Student: Which surface does this nanobody cover on its target, a DUF1811 family protein from Bacillaceae?
The target sequence is MAHPYKTYSHQQLQEEVEILKEKLKQAQLEDRTNHILVYTRKIELVQSFMLNPDDFQPGDIFEIIQEPDYLFEIIEISGVTAWGYKIYKGDGKKDHEQRGKLLAQLRQTTECI
The starting binder is QVQLQESGGGLVQAGGSLRLSCTASGRTDNLEAMGWFRQAPGKEREFVATVKWGDGSTDYADSVKGRFTISRDNAKNTVYLQMNSLKPEDTAVYYCAASYGSNLRRGINYVYWGQGTQVTVSS

Predicted starting complex, target first:
């Protein structure tokens, strides 16, 4: 098992998120860009194990939290990683390369009227 | 950005027919599907019908299958919903919606929505 979080209780997962958030806060105060990226990714990983996988299905469209100009179409899910295609909101064009996104990097779309 | 405009709603007697239209404007080239949802007062919005742009395949909710027909006119960026044998339980606001994805029964996968058009079926 490459990720020990699969065996964690929800309480253990929550405790880990709080530890990582404190490390992230410290990295931000010190302006350590590489550490900010690492702790952000680790937080997203732990949070992904806390999500309900039934909320993420092949063919679903999500927004990408850190990339607000893009949507993401899920093609398949492997563990807590959704594999799929980015779609540019400006014109709806689908990227040719498939990408992996942690479930916690995705959020439900907001209706456009 | 894509804008959707519905038309064709109204009041009709049970057993009657009505045809809704929805025209898409803006950057429509990469839309994968357009469809219809409806919402009656106090109820959740529900799927009615969808049509895929590429191959023209259609899907329908069980409650309307055999009575409603969705069709498209790609040259006009327009979809139609022909509603026959209307029942009072078909009374709702009907919303046109558009998607870039393939899981088309779920409303969360539709990115653009029209303002809605009222359909009222009197008994």
């Amino acid at each position: 098992m490459a990720h020990p979080y699969k065996t964690y209780s929800h309480q253990q997962l929550q405790e880990e998120v709080e530890i990582l958030k404190e490390k992230l806060k410290q990295a931000q105060l010190e302006d350590r860009t590489n550490h900010i990226l690492v702790y952000t990714r680790k937080i997203e990983l732990v949070q992904s194990f806390m999500l309900n996988p039934d909320d993420f299905q092949p063919g679903d469209i999500f927004e990408i939290i850190q990339e607000p100009d893009y949507l993401f179409e899920i093609i398949e899910i492997s563990g807590v990683t959704a594999w799929g295609y980015k779609i540019y909101k400006g014109d709806g064009k689908k990227d040719h390369e498939q990408r992996g996104k942690l479930l916690a990097q995705l959020r439900q779309t907001t209706e456009c009227i | 950005q894509v804008q959707l405009q519905e038309s064709g709603g109204g009041l009709v007697q049970a057993g009657g027919s009505l045809r809704l239209s929805c025209t898409a404007s803006g950057r429509t080239d990469n839309l994968e599907a357009m469809g219809w949802f409806r919402q009656a007062p106090g109820k959740e919005r529900e799927f009615v019908a969808t049509v895929k742009w590429g191959d023209g395949s259609t899907d329908y909710a069980d409650s309307v299958k055999g009575r409603f027909t969705i069709s498209r006119d790609n040259a006009k960026n327009t979809v139609y919903l022909q509603m026959n044998s209307l029942k009072p339980e078909d009374t709702a606001v009907y919303y046109c919606a558009a998607s870039y994805g393939s899981n088309l029964r779920r409303g969360i996968n539709y990115v653009y929505w029209g303002q809605g058009t009222q359909v009222t079926v009197s008994s």

Tutor: Numbering each chain sequentially, rather than by an antibody scheme, it covers target strand residues G59 to I61, L71, E73 and I87, the loop around D91, and the tail near E111. The binder's CDR3 makes most of the contacts. All structures and outcomes here come from computational modelling of the interface, not measurement.

Student: The first step is binder mutation Y100->F in CDR3. How does complex formation fare?

Tutor: It's predicted to be disfavoured. Both rings rest against target L71, I87 and G92, so the contacts don't explain why losing the hydroxyl hurts. Y100 stays.

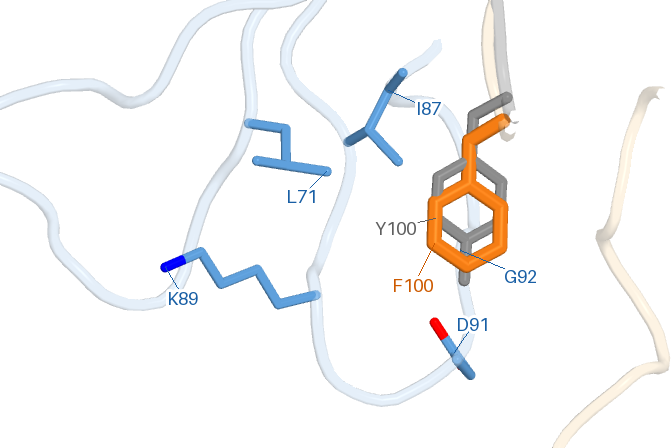
Y100->F near target L71, I87 and G92, with the old side chain gray, the new one orange and target residues blue. Dashes in these pictures mark polar contacts in a single prediction; the text counts only contacts that most of the models share.

Student: Is binding lost with I108->Q + V111->I, also in CDR3?

Tutor: No, it's predicted to improve, making this the best design so far. Binder position 108 keeps its backbone hydrogen bond to target T109, position 111 still touches target L71, and binder N109 now nestles against target I61. Isoleucine may fill the hydrophobic patch better, but neither mutation can take sole credit.

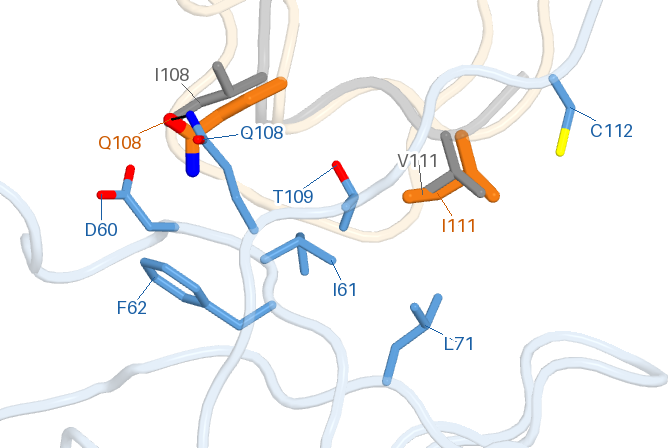
I108->Q + V111->I near target I61, L71 and T109.

Student: With those kept, weaker or stronger: the binder with N109->F?

Tutor: Much weaker, as modelled, with no reliable docking. Binder N109 hydrogen-bonds to target D60 and the backbone of I61. A phenyl ring cannot do that and may be too bulky, so asparagine stays.

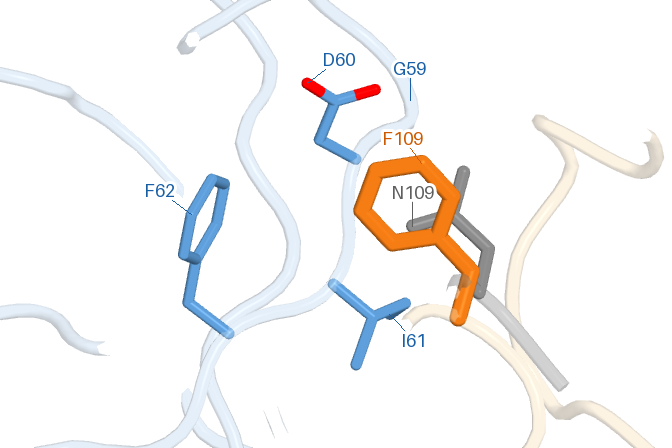
N109->F near target D60 and I61.

Student: What would you expect from G101->R + R106->Y in CDR3?

Tutor: Expect far weaker binding, with no trustworthy complex. Binder G101 grazes target G59, I61 and E73, where arginine might not fit, while tyrosine cannot replace R106's salt bridge to target D60. Either could be responsible, and both are dropped.

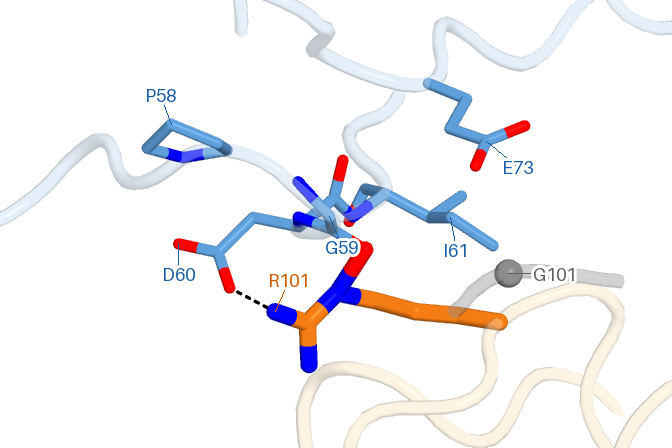
G101->R near target G59, I61 and E73.

Student: What's G107->K likely to do to binding?

Tutor: Likely nothing, by the prediction. Binder glycine only brushes target E111, whereas lysine forms a salt bridge with it. Surrendering water and flexibility may cancel that attraction, and the mutation isn't kept.

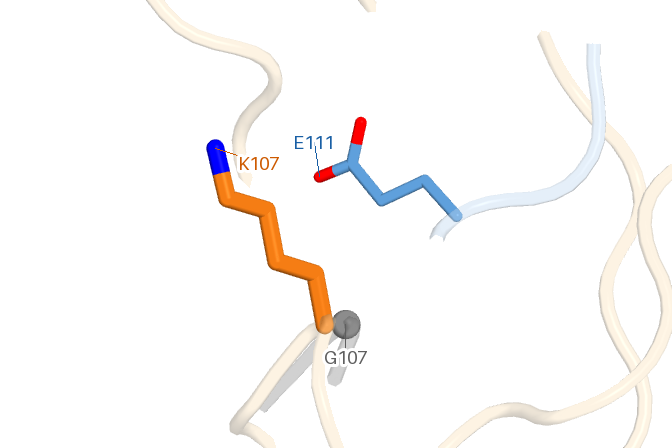
G107->K beside target E111.

Student: Would N109->F + I111->P make the binder hold on more firmly?

Tutor: No, far less firmly in the prediction, which finds no dependable arrangement. Proline could disturb binder I111's contact with target L71, but N109->F already has this effect alone, so proline's share is unknown. Neither is retained.

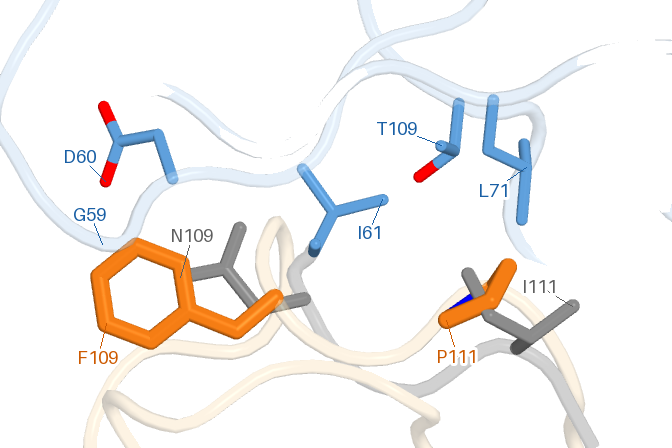
N109->F + I111->P near target D60, I61 and L71.

Student: How does binder Q108->T affect complex formation?

Tutor: It's predicted to leave it essentially unaffected. Threonine keeps the backbone hydrogen bond to target T109, adds one to target E111, and leans on the target's Q108 and E111. More contacts bring no clear benefit, so glutamine remains.

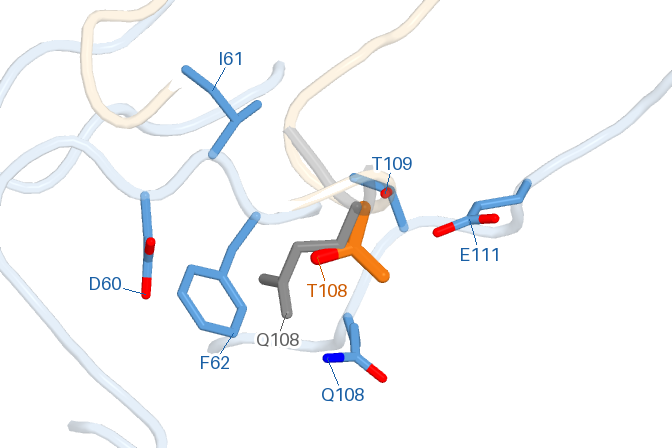
Binder Q108->T near target Q108, T109 and E111.

Student: Is binding lost with R27->N in CDR1?

Tutor: No, it's predicted to be preserved. The binder trades arginine's contact with target D91 for a hydrogen bond to the backbone of target G90. The exchange seems even, and R27 stays.

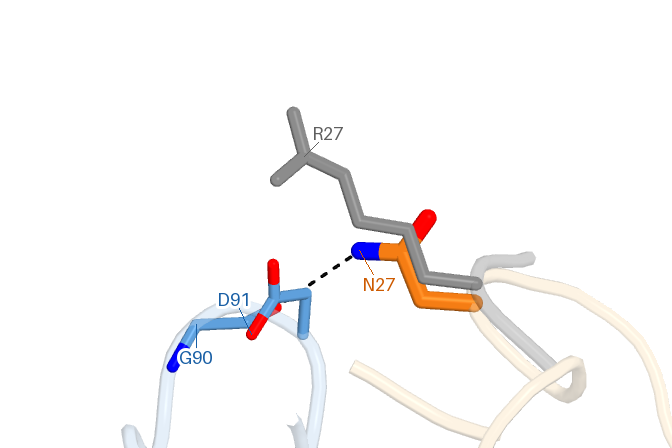
R27->N near target G90 and D91.

Student: Weaker or stronger with S102->G in CDR3?

Tutor: Neither, as computed, so serine stays. Glycine loses the side-chain hydrogen bond to target E73 but keeps the backbone one. Binder N103 loses its packing against target G59 and its bond to D60. New contacts may compensate, including a salt bridge from binder E32 to target K94 and a hydrogen bond from binder N109 to target G59.

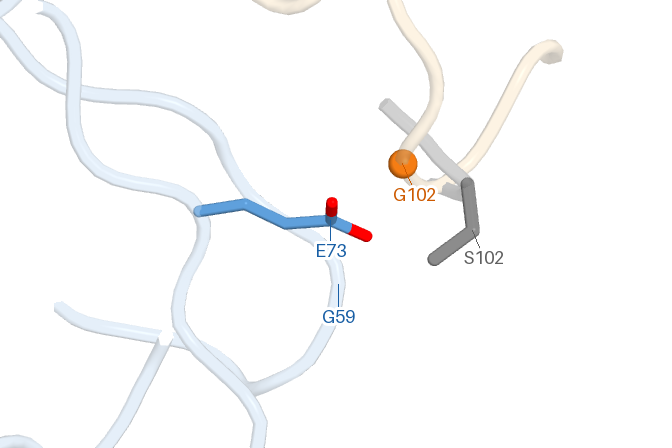
S102->G near target G59 and E73.

Student: What should I expect from S102->Q + R106->W?

Tutor: Expect weaker binding, so neither is adopted. Glutamine loses serine's hydrogen bonds to target E73, and tryptophan gives up the salt bridge to target D60 without finding a stable partner. A new bond from binder Y112 to target K89's backbone apparently can't compensate. The two mutations' effects can't be separated.

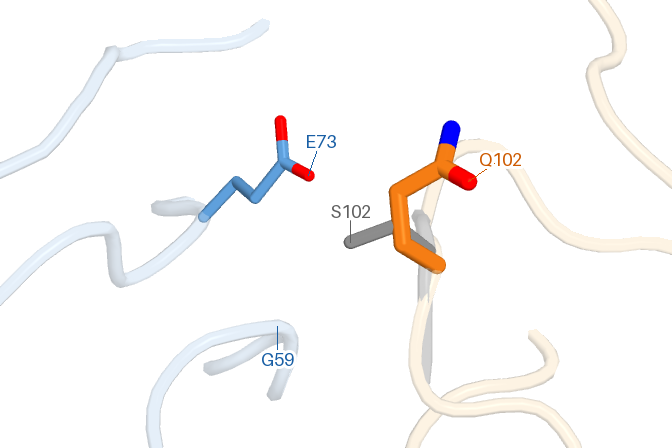
S102->Q near target G59 and E73.

Student: What's R27->P likely to do?

Tutor: Likely nothing to predicted binding. Proline sits against target D91, as arginine does. Together with the asparagine result, this suggests binder position 27 needs no positive charge. The best design so far is unchanged.

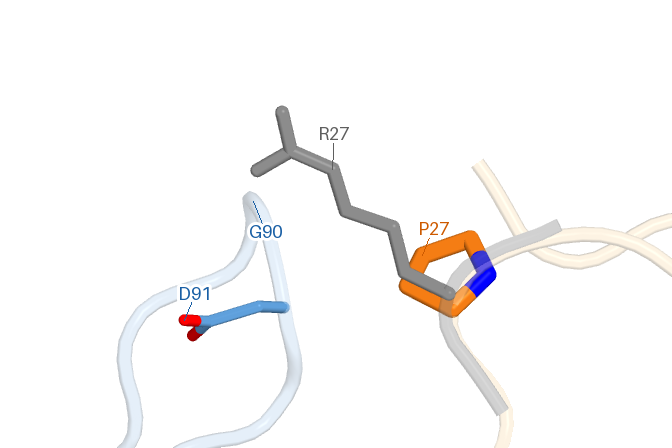
R27->P near target G90 and D91.

Student: Would G101->R on its own give a firmer hold?

Tutor: No, a far looser one is predicted, without a credible bound structure. Binder R106 is intact, so this mutation is damaging by itself. Despite the acidic target E73 nearby, the space beside target G59 and I61 is probably too cramped for arginine. It's discarded.

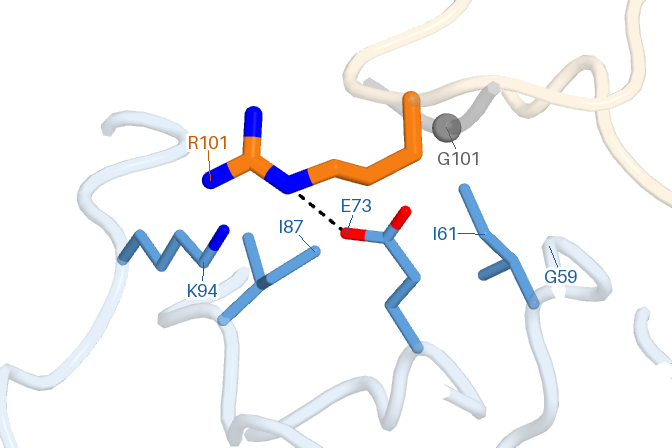
G101->R near target G59, I61 and E73.

Student: What happens to complex formation with N30->L + G101->T?

Tutor: It's predicted to be strongly disfavoured, and the binder's placement becomes uncertain. Leucine in CDR1 cannot make binder N30's side-chain hydrogen bond to the backbone of target D91, and branched threonine may crowd target I61. Either could explain it, and both are set aside.

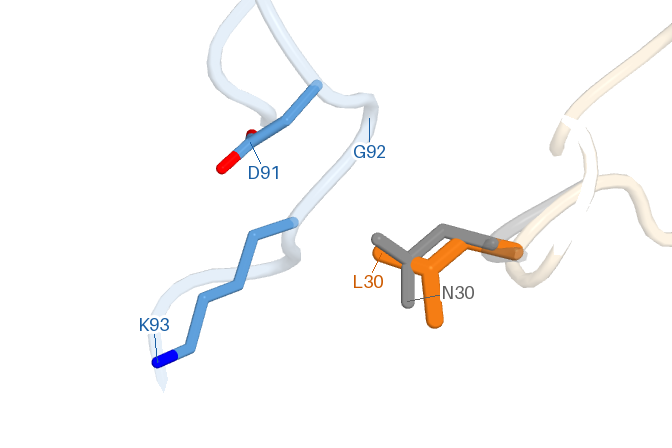
N30->L near target D91, G92 and K93.

Student: Is binding lost with G101->A?

Tutor: No, a gain is predicted, and this becomes the best design so far. Alanine settles against target I61, which glycine scarcely reaches. Binder S102 gains a backbone hydrogen bond with target G59, while binder I111 gains one with target C112 and contacts T109. The space seems to suit a methyl group, which may also steady the loop.

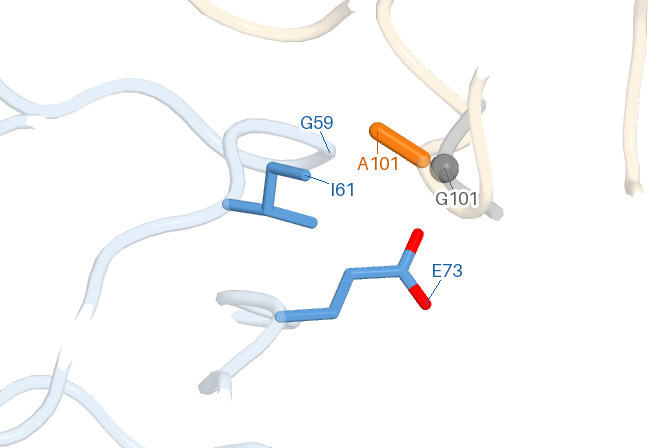
G101->A near target G59, I61 and E73.

Student: Building on that, weaker or stronger with R106->I + Q108->T?

Tutor: Weaker, according to the prediction, so neither is kept. Isoleucine loses the salt bridge and hardly reaches target D60. Threonine again touches target Q108 and E111, but binder I111's backbone bond to target C112 disappears. Since Q108->T alone is neutral in the earlier design, losing arginine is the likelier cause.

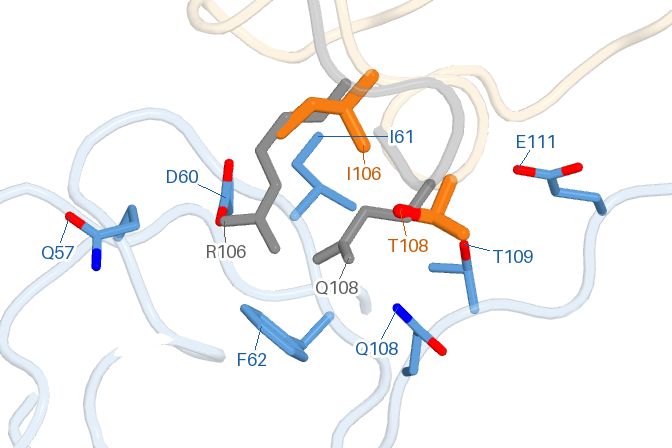
Binder R106->I + Q108->T near target D60, Q108, T109 and E111.

Student: What would you expect from N103->G in CDR3?

Tutor: Expect weaker binding. Binder N103 hydrogen-bonds to target D60 and pairs with G59's backbone, whereas glycine holds no lasting contact. Binder S102 also loses its backbone bonds to target G59 and E73, and Y100 leaves target L71. Despite new contacts elsewhere, the loop seems less well seated, so asparagine stays.

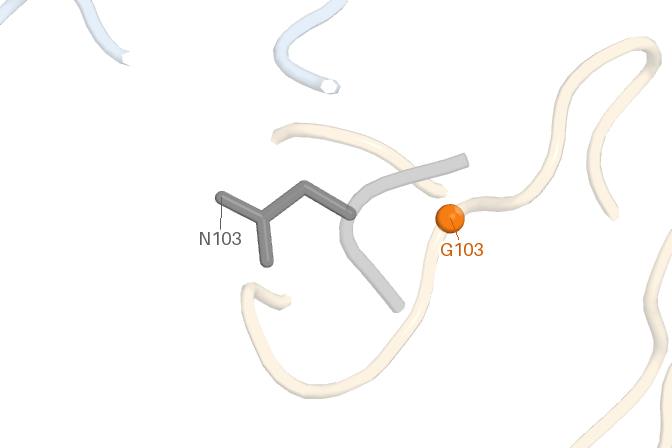
N103->G, with the old binder laid onto the new pose and no target residue close enough to draw.

Student: What's S99->T, in CDR3, likely to do to binding?

Tutor: Likely enhance it, as modelled, and it becomes the best design so far. Neither residue makes a persistent contact with the target, so contacts don't explain the gain. Threonine's branching might help shape the loop.

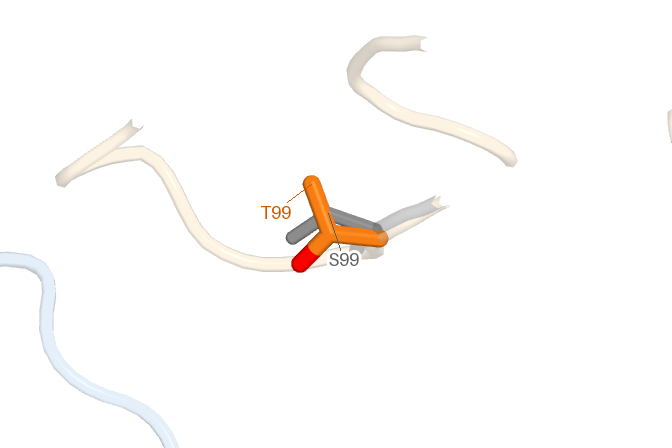
S99->T, with no target residue close enough to draw.

Student: Would N109->K make that binder hold on more firmly?

Tutor: No, far less firmly in the model, with no convincing complex, so it isn't kept. Lysine might seem suited to target D60, but binder N109 also bonds to target I61's backbone and fits against both residues. Given the phenylalanine result, this site probably needs a compact amide's geometry.

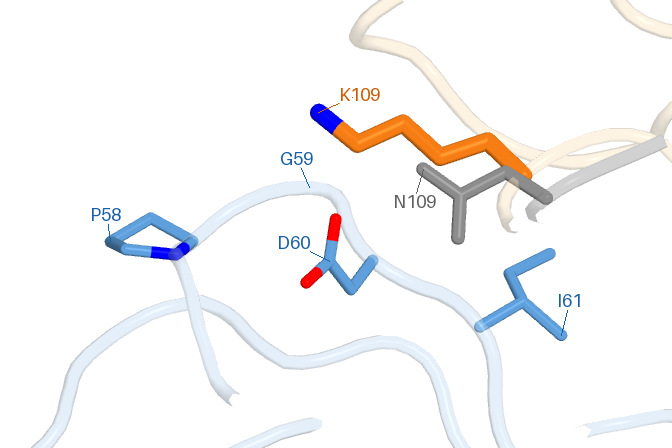
N109->K near target G59, D60 and I61.

Student: Which design comes out best overall?

Tutor: The one carrying S99->T + G101->A + I108->Q + V111->I. Its interface is confidently modelled, and its predicted binding is far better than the starting binder's.
Its sequence is QVQLQESGGGLVQAGGSLRLSCTASGRTDNLEAMGWFRQAPGKEREFVATVKWGDGSTDYADSVKGRFTISRDNAKNTVYLQMNSLKPEDTAVYYCAATYASNLRRGQNYIYWGQGTQVTVSS

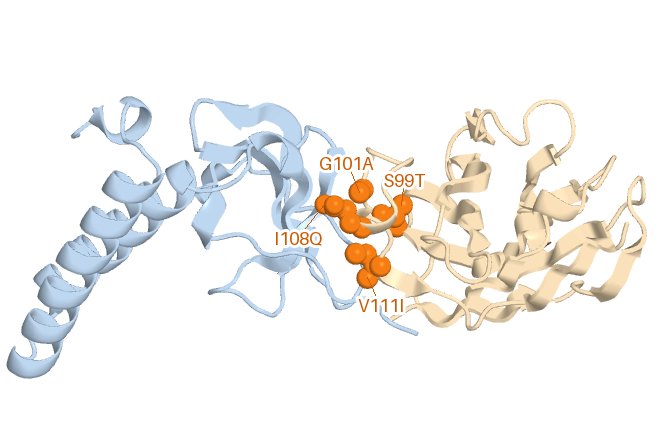
The whole final complex, with the target pale blue, the binder pale orange and side chains that differ from the start as orange spheres.

Student: So what does this target want from a binder?

Tutor: The predictions favour polar partners around target G59 to I61: asparagines at binder 103 and 109, and probably arginine at 106, all engaging target D60. Beside these, they favour alanine at binder 101 against target I61, tyrosine at 100 over target L71 and I87, and threonine at 99. Glutamine at binder 108 and isoleucine at 111 are favoured as a pair, and in the final model their backbones bond to the target's tail.

Binder positions 27 and 107 look tolerant, and 102 accepts serine or glycine. The predictions argue against arginine at 101, phenylalanine or lysine at 109, glycine at 103, removing Y100's hydroxyl and, less certainly, uncharged replacements for R106.